Side-chain swaps in a minibinder against a beta-ketoacyl-ACP reductase

The target was a mitochondrial/plastidial beta-ketoacyl-ACP reductase from Protostomia, possibly a single domain of it. Its site comprised a beta strand and the surrounding helices and loops.

Target sequence: MLRSGRALPEGGAAIVNISSIVGKSGWSNAGAYAASKAGVIALTKTVAQELAHCGIRCNAVLPGWTETPMTQVTRDECRAMVASMTPLKRSAQPREIAEAVKFLCLPAASSFVTGAVMEVSGGLFM

Starting minibinder, 83 residues: GSISFRLVAEGRLDDEAVIEDALEELYDAPAVGDRVPVLTVIAYPDDDGDPDNPLLLLYPPRVSPGAARAYRDRVLEILAEHQ

This is the structural model for those sequences.
Amino acid sequence: MLRSGRALPEGGAAIVNISSIVGKSGWSNAGAYAASKAGVIALTKTVAQELAHCGIRCNAVLPGWTETPMTQVTRDECRAMVASMTPLKRSAQPREIAEAVKFLCLPAASSFVTGAVMEVSGGLFM
Amino acid sequence: GSISFRLVAEGRLDDEAVIEDALEELYDAPAVGDRVPVLTVIAYPDDDGDPDNPLLLLYPPRVSPGAARAYRDRVLEILAEHQ
Repeated sequence: MLRSGRALPEGGAAIVNISSIVGKSGWSNAGAYAASKAGVIALTKTVAQELAHCGIRCNAVLPGWTETPMTQVTRDECRAMVASMTPLKRSAQPREIAEAVKFLCLPAASSFVTGAVMEVSGGLFM
Repeated sequence: GSISFRLVAEGRLDDEAVIEDALEELYDAPAVGDRVPVLTVIAYPDDDGDPDNPLLLLYPPRVSPGAARAYRDRVLEILAEHQ
């Protein structure tokens, strides 16, 4: 039962949780990380089911390797590994993950999408 | 477990940097013990706003598997507070 007396926004809302492809696939030596990210996936589906009647959608985005300033300056060996494991042969830019999030936030684009688990990983661990 | 939501960014969907900056902060954030950072984006249309340009609220909860009810309740509280 929803909390008594709470008003929800007219027109509904959208929630997007950023997990990781590793939460779906697992990864050697990353058990705690993988378990936490898998928990985010399950939480997303639970919230999607429970809040749908309020007009609230809830979805997850699962990035693979994503460029950060820290990875750009220190990790040439990691880039070779990423290219070997990722069908699109590179890490994503943050903007590429952000565009997937924006799609899931925009009612005009994704009003019938809830409980979805969207891989934005370049094909890593598909 | 309990979940703590602290607002780290606020903007609109057409603000190109708001989500990108939050993602960069997420990927640079260290783990705390065995808890890893997560990014939650909550989007809602406000009454006077463009429905194709909703408000965005960005939170980096640290989530445990047992916290689903607390997460749901906190999201509902946040949405009610921003009406």

All structures and binding outcomes were computational estimates, and none was measured. Each variant was built on the parent, meaning the best design up to that point. Residues belong to the binder unless marked as the target's.

In the starting model, L39, V41 and A43 of strand 2 formed backbone hydrogen bonds with target I18, V16 and A14. Helices 1 and 2 covered neighbouring surfaces.

1. L26I/A43E/A80N was predicted to bind much more weakly. In the parent, L26 in helix 1 touched target I18, A43 rested on target C105, and A80 in helix 2 met target R6. The variant could not be placed reliably on the target. Burying a charge at position 43 was a plausible cause, though the swaps were not separated.

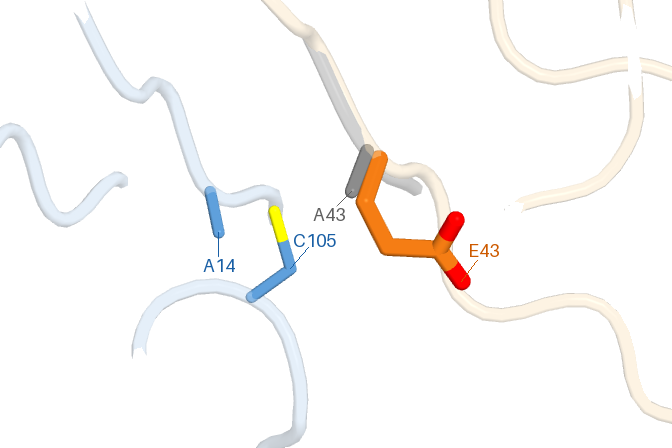
A43E beside target A14 and C105, with the old side chain gray, the new one orange and target residues blue. Each close-up shows one of several predicted models, with close polar atoms joined by dashes; a bond that most other predictions lack is treated as absent in the text.

2. E77D/Q83R left predicted binding about the same. The shorter acid in helix 2 traded a salt bridge with target R3 for one with target R6. At the C terminus, arginine gave up glutamine's hydrogen bond to the backbone of target A7, suggesting that this bond was dispensable.

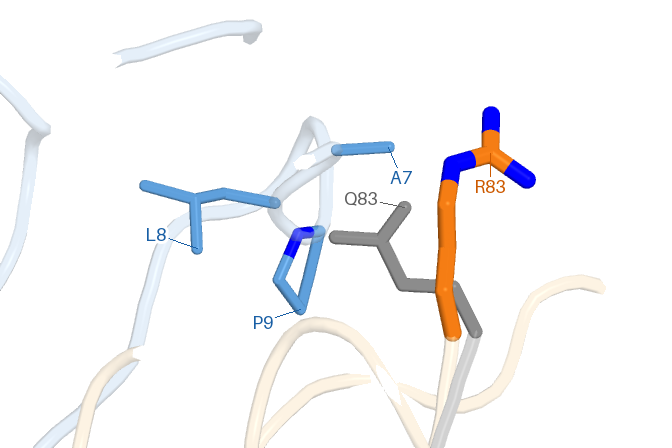
Q83R with target A7, L8 and P9.

3. L23F/A43V was a poorer predicted binder. In helix 1, F23 kept leucine's contacts with target I18 and I97, left target A98 and reached target P63 and T66. Y27 lost its hydrogen bond to target T66, while V43 retained alanine's contacts. Either larger side chain may have disturbed the fit.

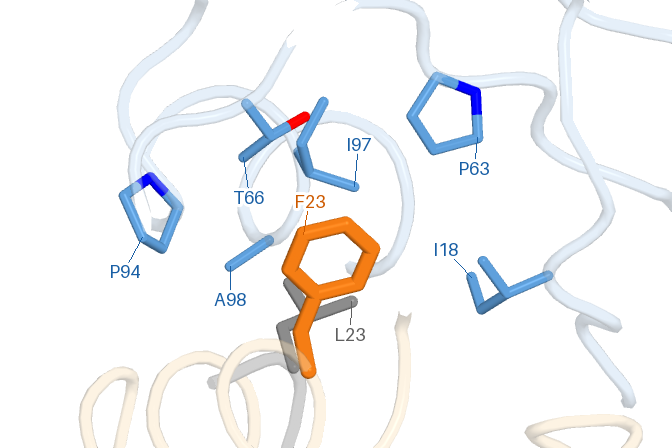
L23F among target I18, P63, T66, I97 and A98.

4. Y27P/P45R/Q83R was predicted to be harmless. Proline in helix 1 exchanged tyrosine's contacts with target T66 and T68 for target M70. Loop residue R45 settled against target G11, which P45 had only grazed, and R83 made no lasting contact. A new hydrogen bond from D28 to target Y33 may have helped offset the losses.

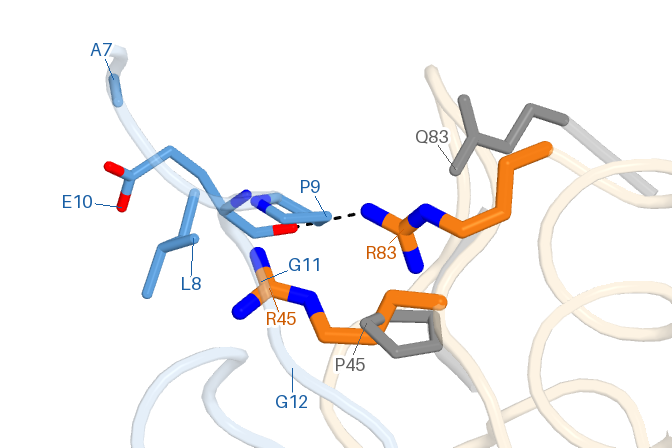
Q83R and P45R along target residues A7 to G12.

5. Y71I made no appreciable difference to predicted binding. Isoleucine in helix 2 stayed on target L43 but lost tyrosine's contact with target V47 and its hydrogen bond to target N17. Neither the ring nor the hydroxyl appeared essential.

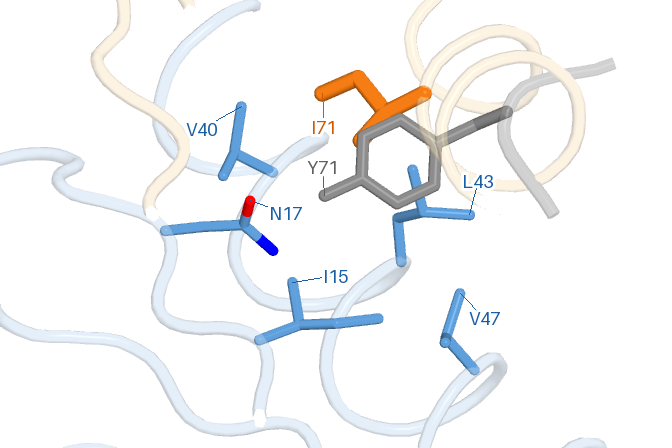
Y71I near target N17, L43 and V47.

6. T40D/A43M was expected to be a much weaker binder. T40 had hydrogen-bonded to target N17 and A43 had fitted against target C105, but the variant had no dependable binding mode. Added charge, added bulk or both may have disrupted the strand pairing.

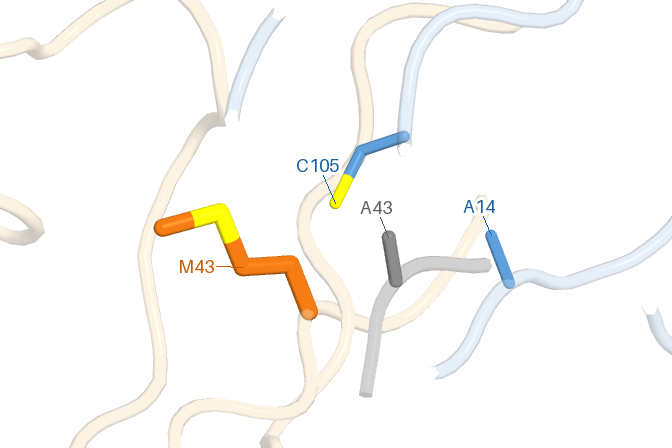
A43M with target A14 and C105.

7. E24D/A43L was predicted to be very harmful. The shortened acid in helix 1 moved from target P94 to target P69. L43 kept alanine's backbone bond and added packing on target A14. These contacts did not explain so large a loss, although crowding at position 43 was possible.

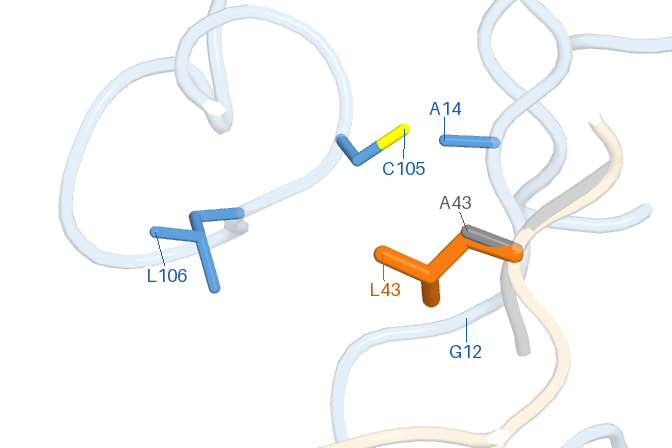
A43L beside target G12, A14, C105 and L106.

8. D14N/E16L was predicted to bind more tightly. Neither acid had made steady contact with the target. Loop residue N14 now hydrogen-bonded to target K102, and L16 in helix 1 lay across target R95, A98, E99 and K102. Leucine probably suited the alanine and the hydrocarbon stems of those charged residues, and may have relieved repulsion from target E99. Both swaps were carried forward.

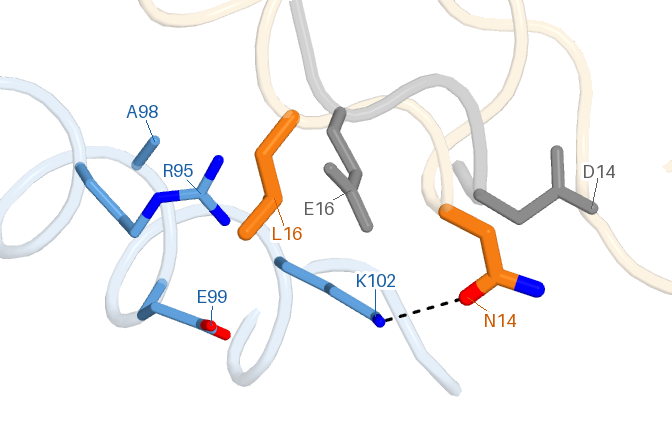
E16L and D14N with target R95, A98, E99 and K102.

9. L55R/P60N/Y71F was a better predicted binder and became the parent. F71 kept the ring on target L43 and V47 while shedding the hydrogen bond to target N17. Positions 55 and 60 in strand 3 had no stable target contact before or after. Phenylalanine plausibly suited the nonpolar patch, but indirect effects of the other swaps could not be excluded.

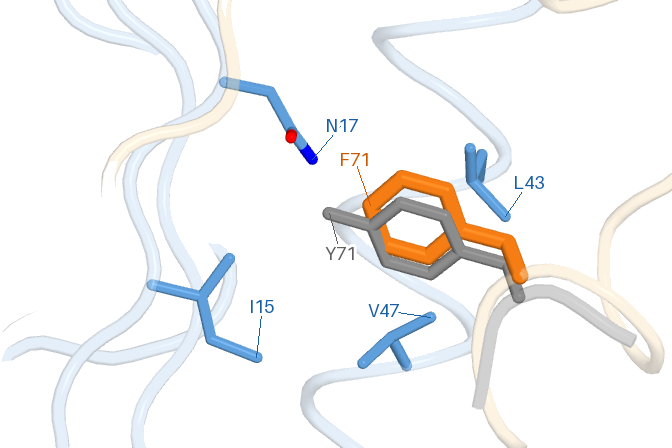
Y71F with target I15, N17, L43 and V47.

10. With L13F/T40E/V75F, the design was predicted to bind far more weakly. Loop residue F13 still met target K102, C105 and L106, and F75 in helix 2 still met target I15. E40 touched target N17 without threonine's hydrogen bond, N14 lost its bond to target K102, and F71 left target V47. A poorly solvated acid or oversized rings could have been responsible.

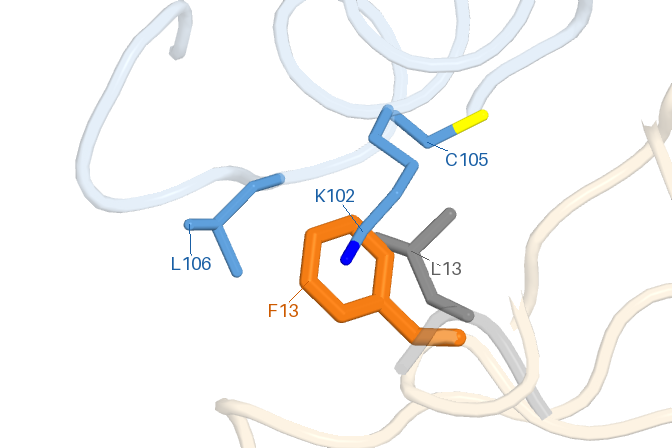
L13F near target K102, C105 and L106.

11. P45R alone was predicted to be harmless. Proline had rested against target P9 and G12, which arginine only brushed. That loop contact seemed to contribute little.

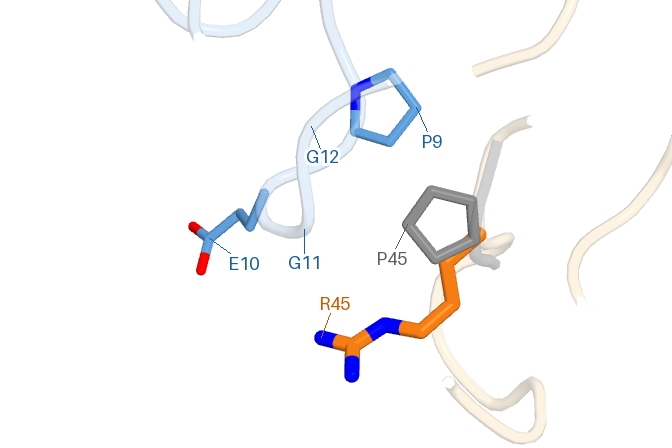
P45R beside target residues P9 to G12.

12. Y27A/D28A was expected to bind about as well as the parent. A27 retained contact with target T68 but lost the packing and hydrogen bond at target T66. Position 28 had no steady partner in either form. This end of helix 1 apparently tolerated small side chains.

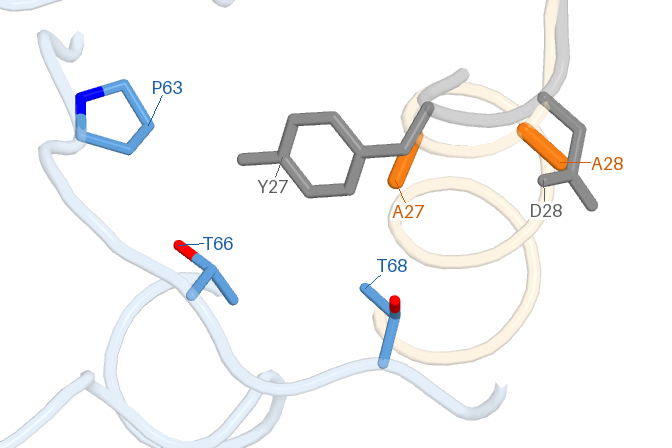
Y27A and D28A with target P63, T66 and T68.

13. Predicted binding was essentially unchanged by F71W/R72I. Tryptophan held the contacts with target L43 and V47 and also reached target N17. Next to it in helix 2, I72 met target V47, whereas arginine had touched target L51 and formed a salt bridge with target E50. The bridge was probably either minor or offset by the new packing.

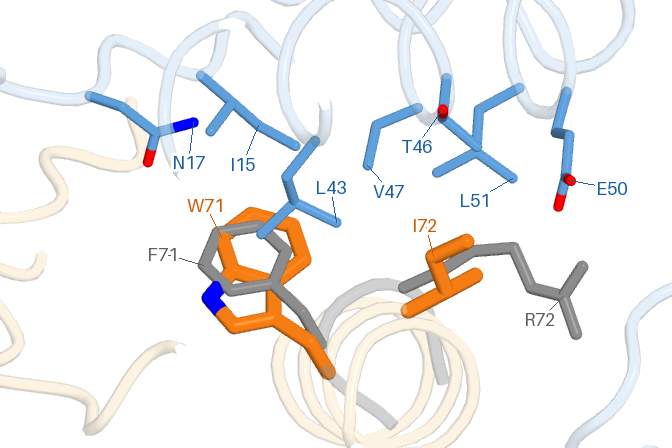
F71W and R72I among target N17, L43, V47, E50 and L51.

14. L39M/A43Y/L76S was expected to be a weaker binder. M39 preserved leucine's contacts with target I18, and Y43 kept its backbone bond while spreading onto target A13 and P107. In helix 2, serine largely lost leucine's contact with target L51. That lost hydrophobic packing, or strain around the tyrosine, may have outweighed the additions.

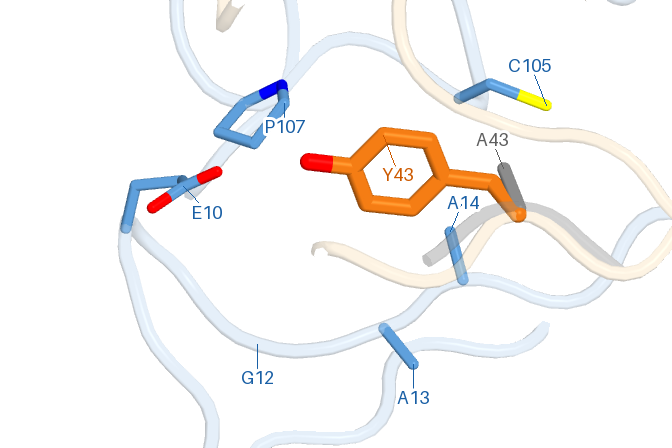
A43Y with target A13, A14, C105 and P107.

15. R62D was predicted to be helpful and was kept. Neither side chain at this loop position engaged the target consistently. Elsewhere, V63 gained packing on target L43, as did D28 on target T68 and M70, while losses included the bond from N14 to target K102. The benefit was presumably indirect, perhaps through loop shape or overall charge.

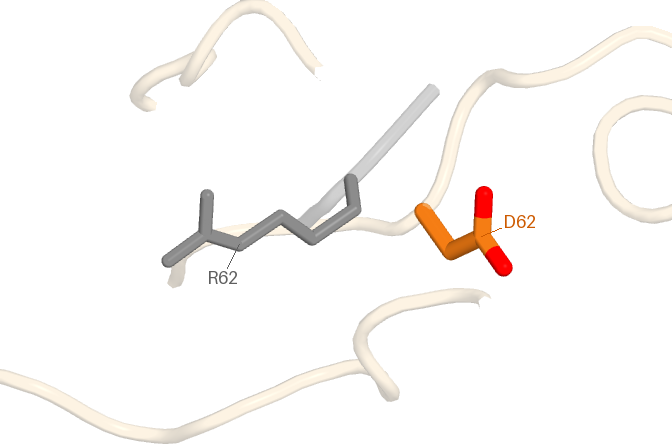
R62D, with no target residue near enough to be drawn.

16. I19Q/Y27H was predicted to bind more weakly. In helix 1, I19 had covered target A98 and V101, but glutamine kept only the first. Tyrosine had packed against target T66 and T68, whereas histidine made only glancing contacts. Because earlier parents had tolerated losing Y27, the polar swap at position 19 seemed the likelier cause, though it was not tested alone.

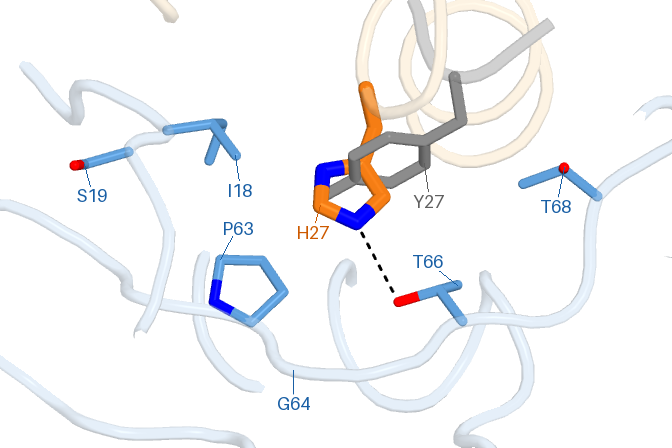
Y27H near target G64, T66 and T68.

17. T40A gave a poorer predicted binder. Alanine lost threonine's hydrogen bond to target N17 and scarcely reached the target strand. The return of the bond between N14 and target K102 did not compensate. Threonine's hydroxyl, its preference for strands, or both probably mattered.

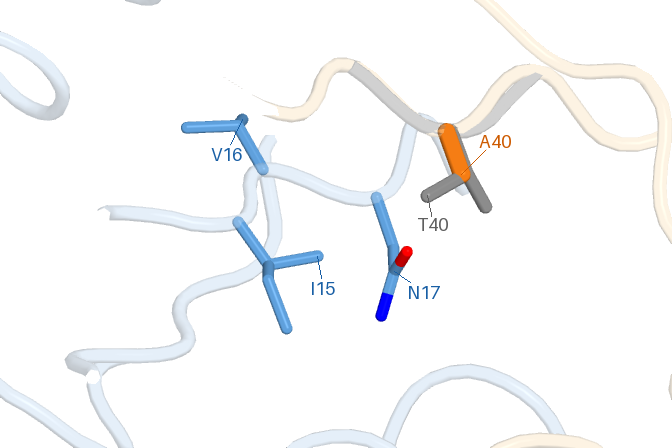
T40A opposite target I15, V16 and N17.

The best design was variant 15, which carried D14N/E16L/L55R/P60N/R62D/Y71F. It was predicted to bind much more tightly than the start, and its interface was modelled with confidence.

Final sequence: GSISFRLVAEGRLNDLAVIEDALEELYDAPAVGDRVPVLTVIAYPDDDGDPDNPRLLLYNPDVSPGAARAFRDRVLEILAEHQ

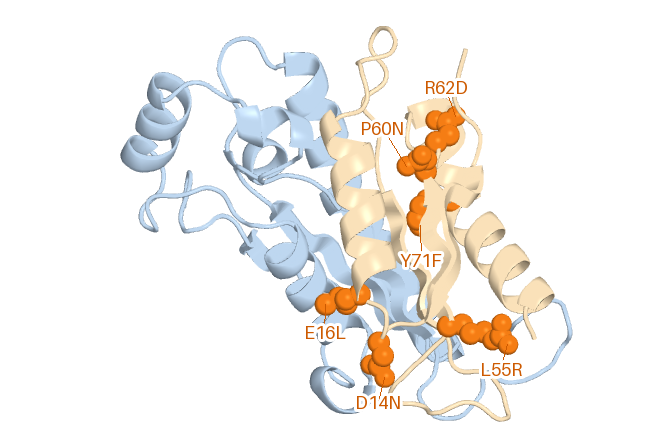
The final complex, with the target pale blue, the binder pale orange and side chains that differ from the start as orange spheres.

Overall, the predictions favored a binder whose L39, V41 and A43 paired with the target strand, with threonine at position 40 bonding to target N17. Every variant that replaced T40 or A43 fared worse. Acids or alanine at 40 and larger residues at 43 therefore looked best avoided, although only T40A was tested alone.

Around the strand, the favored designs placed aliphatic side chains at 13, 16, 19 and 23 along target residues R95 to L106. F71, V75, L76 and L79 covered a nonpolar surface that included target I15, L43, V47, L51 and I56. Combinations containing phenylalanine at 13, 23 or 75, or polar residues at 19 or 76, were disfavored. Away from direct contact, aspartate was preferred to arginine at 62. Positions 27, 28, 45, 71, 72, 77 and 83 each accepted some substitution, suggesting that several of the modelled hydrogen bonds and salt bridges were optional.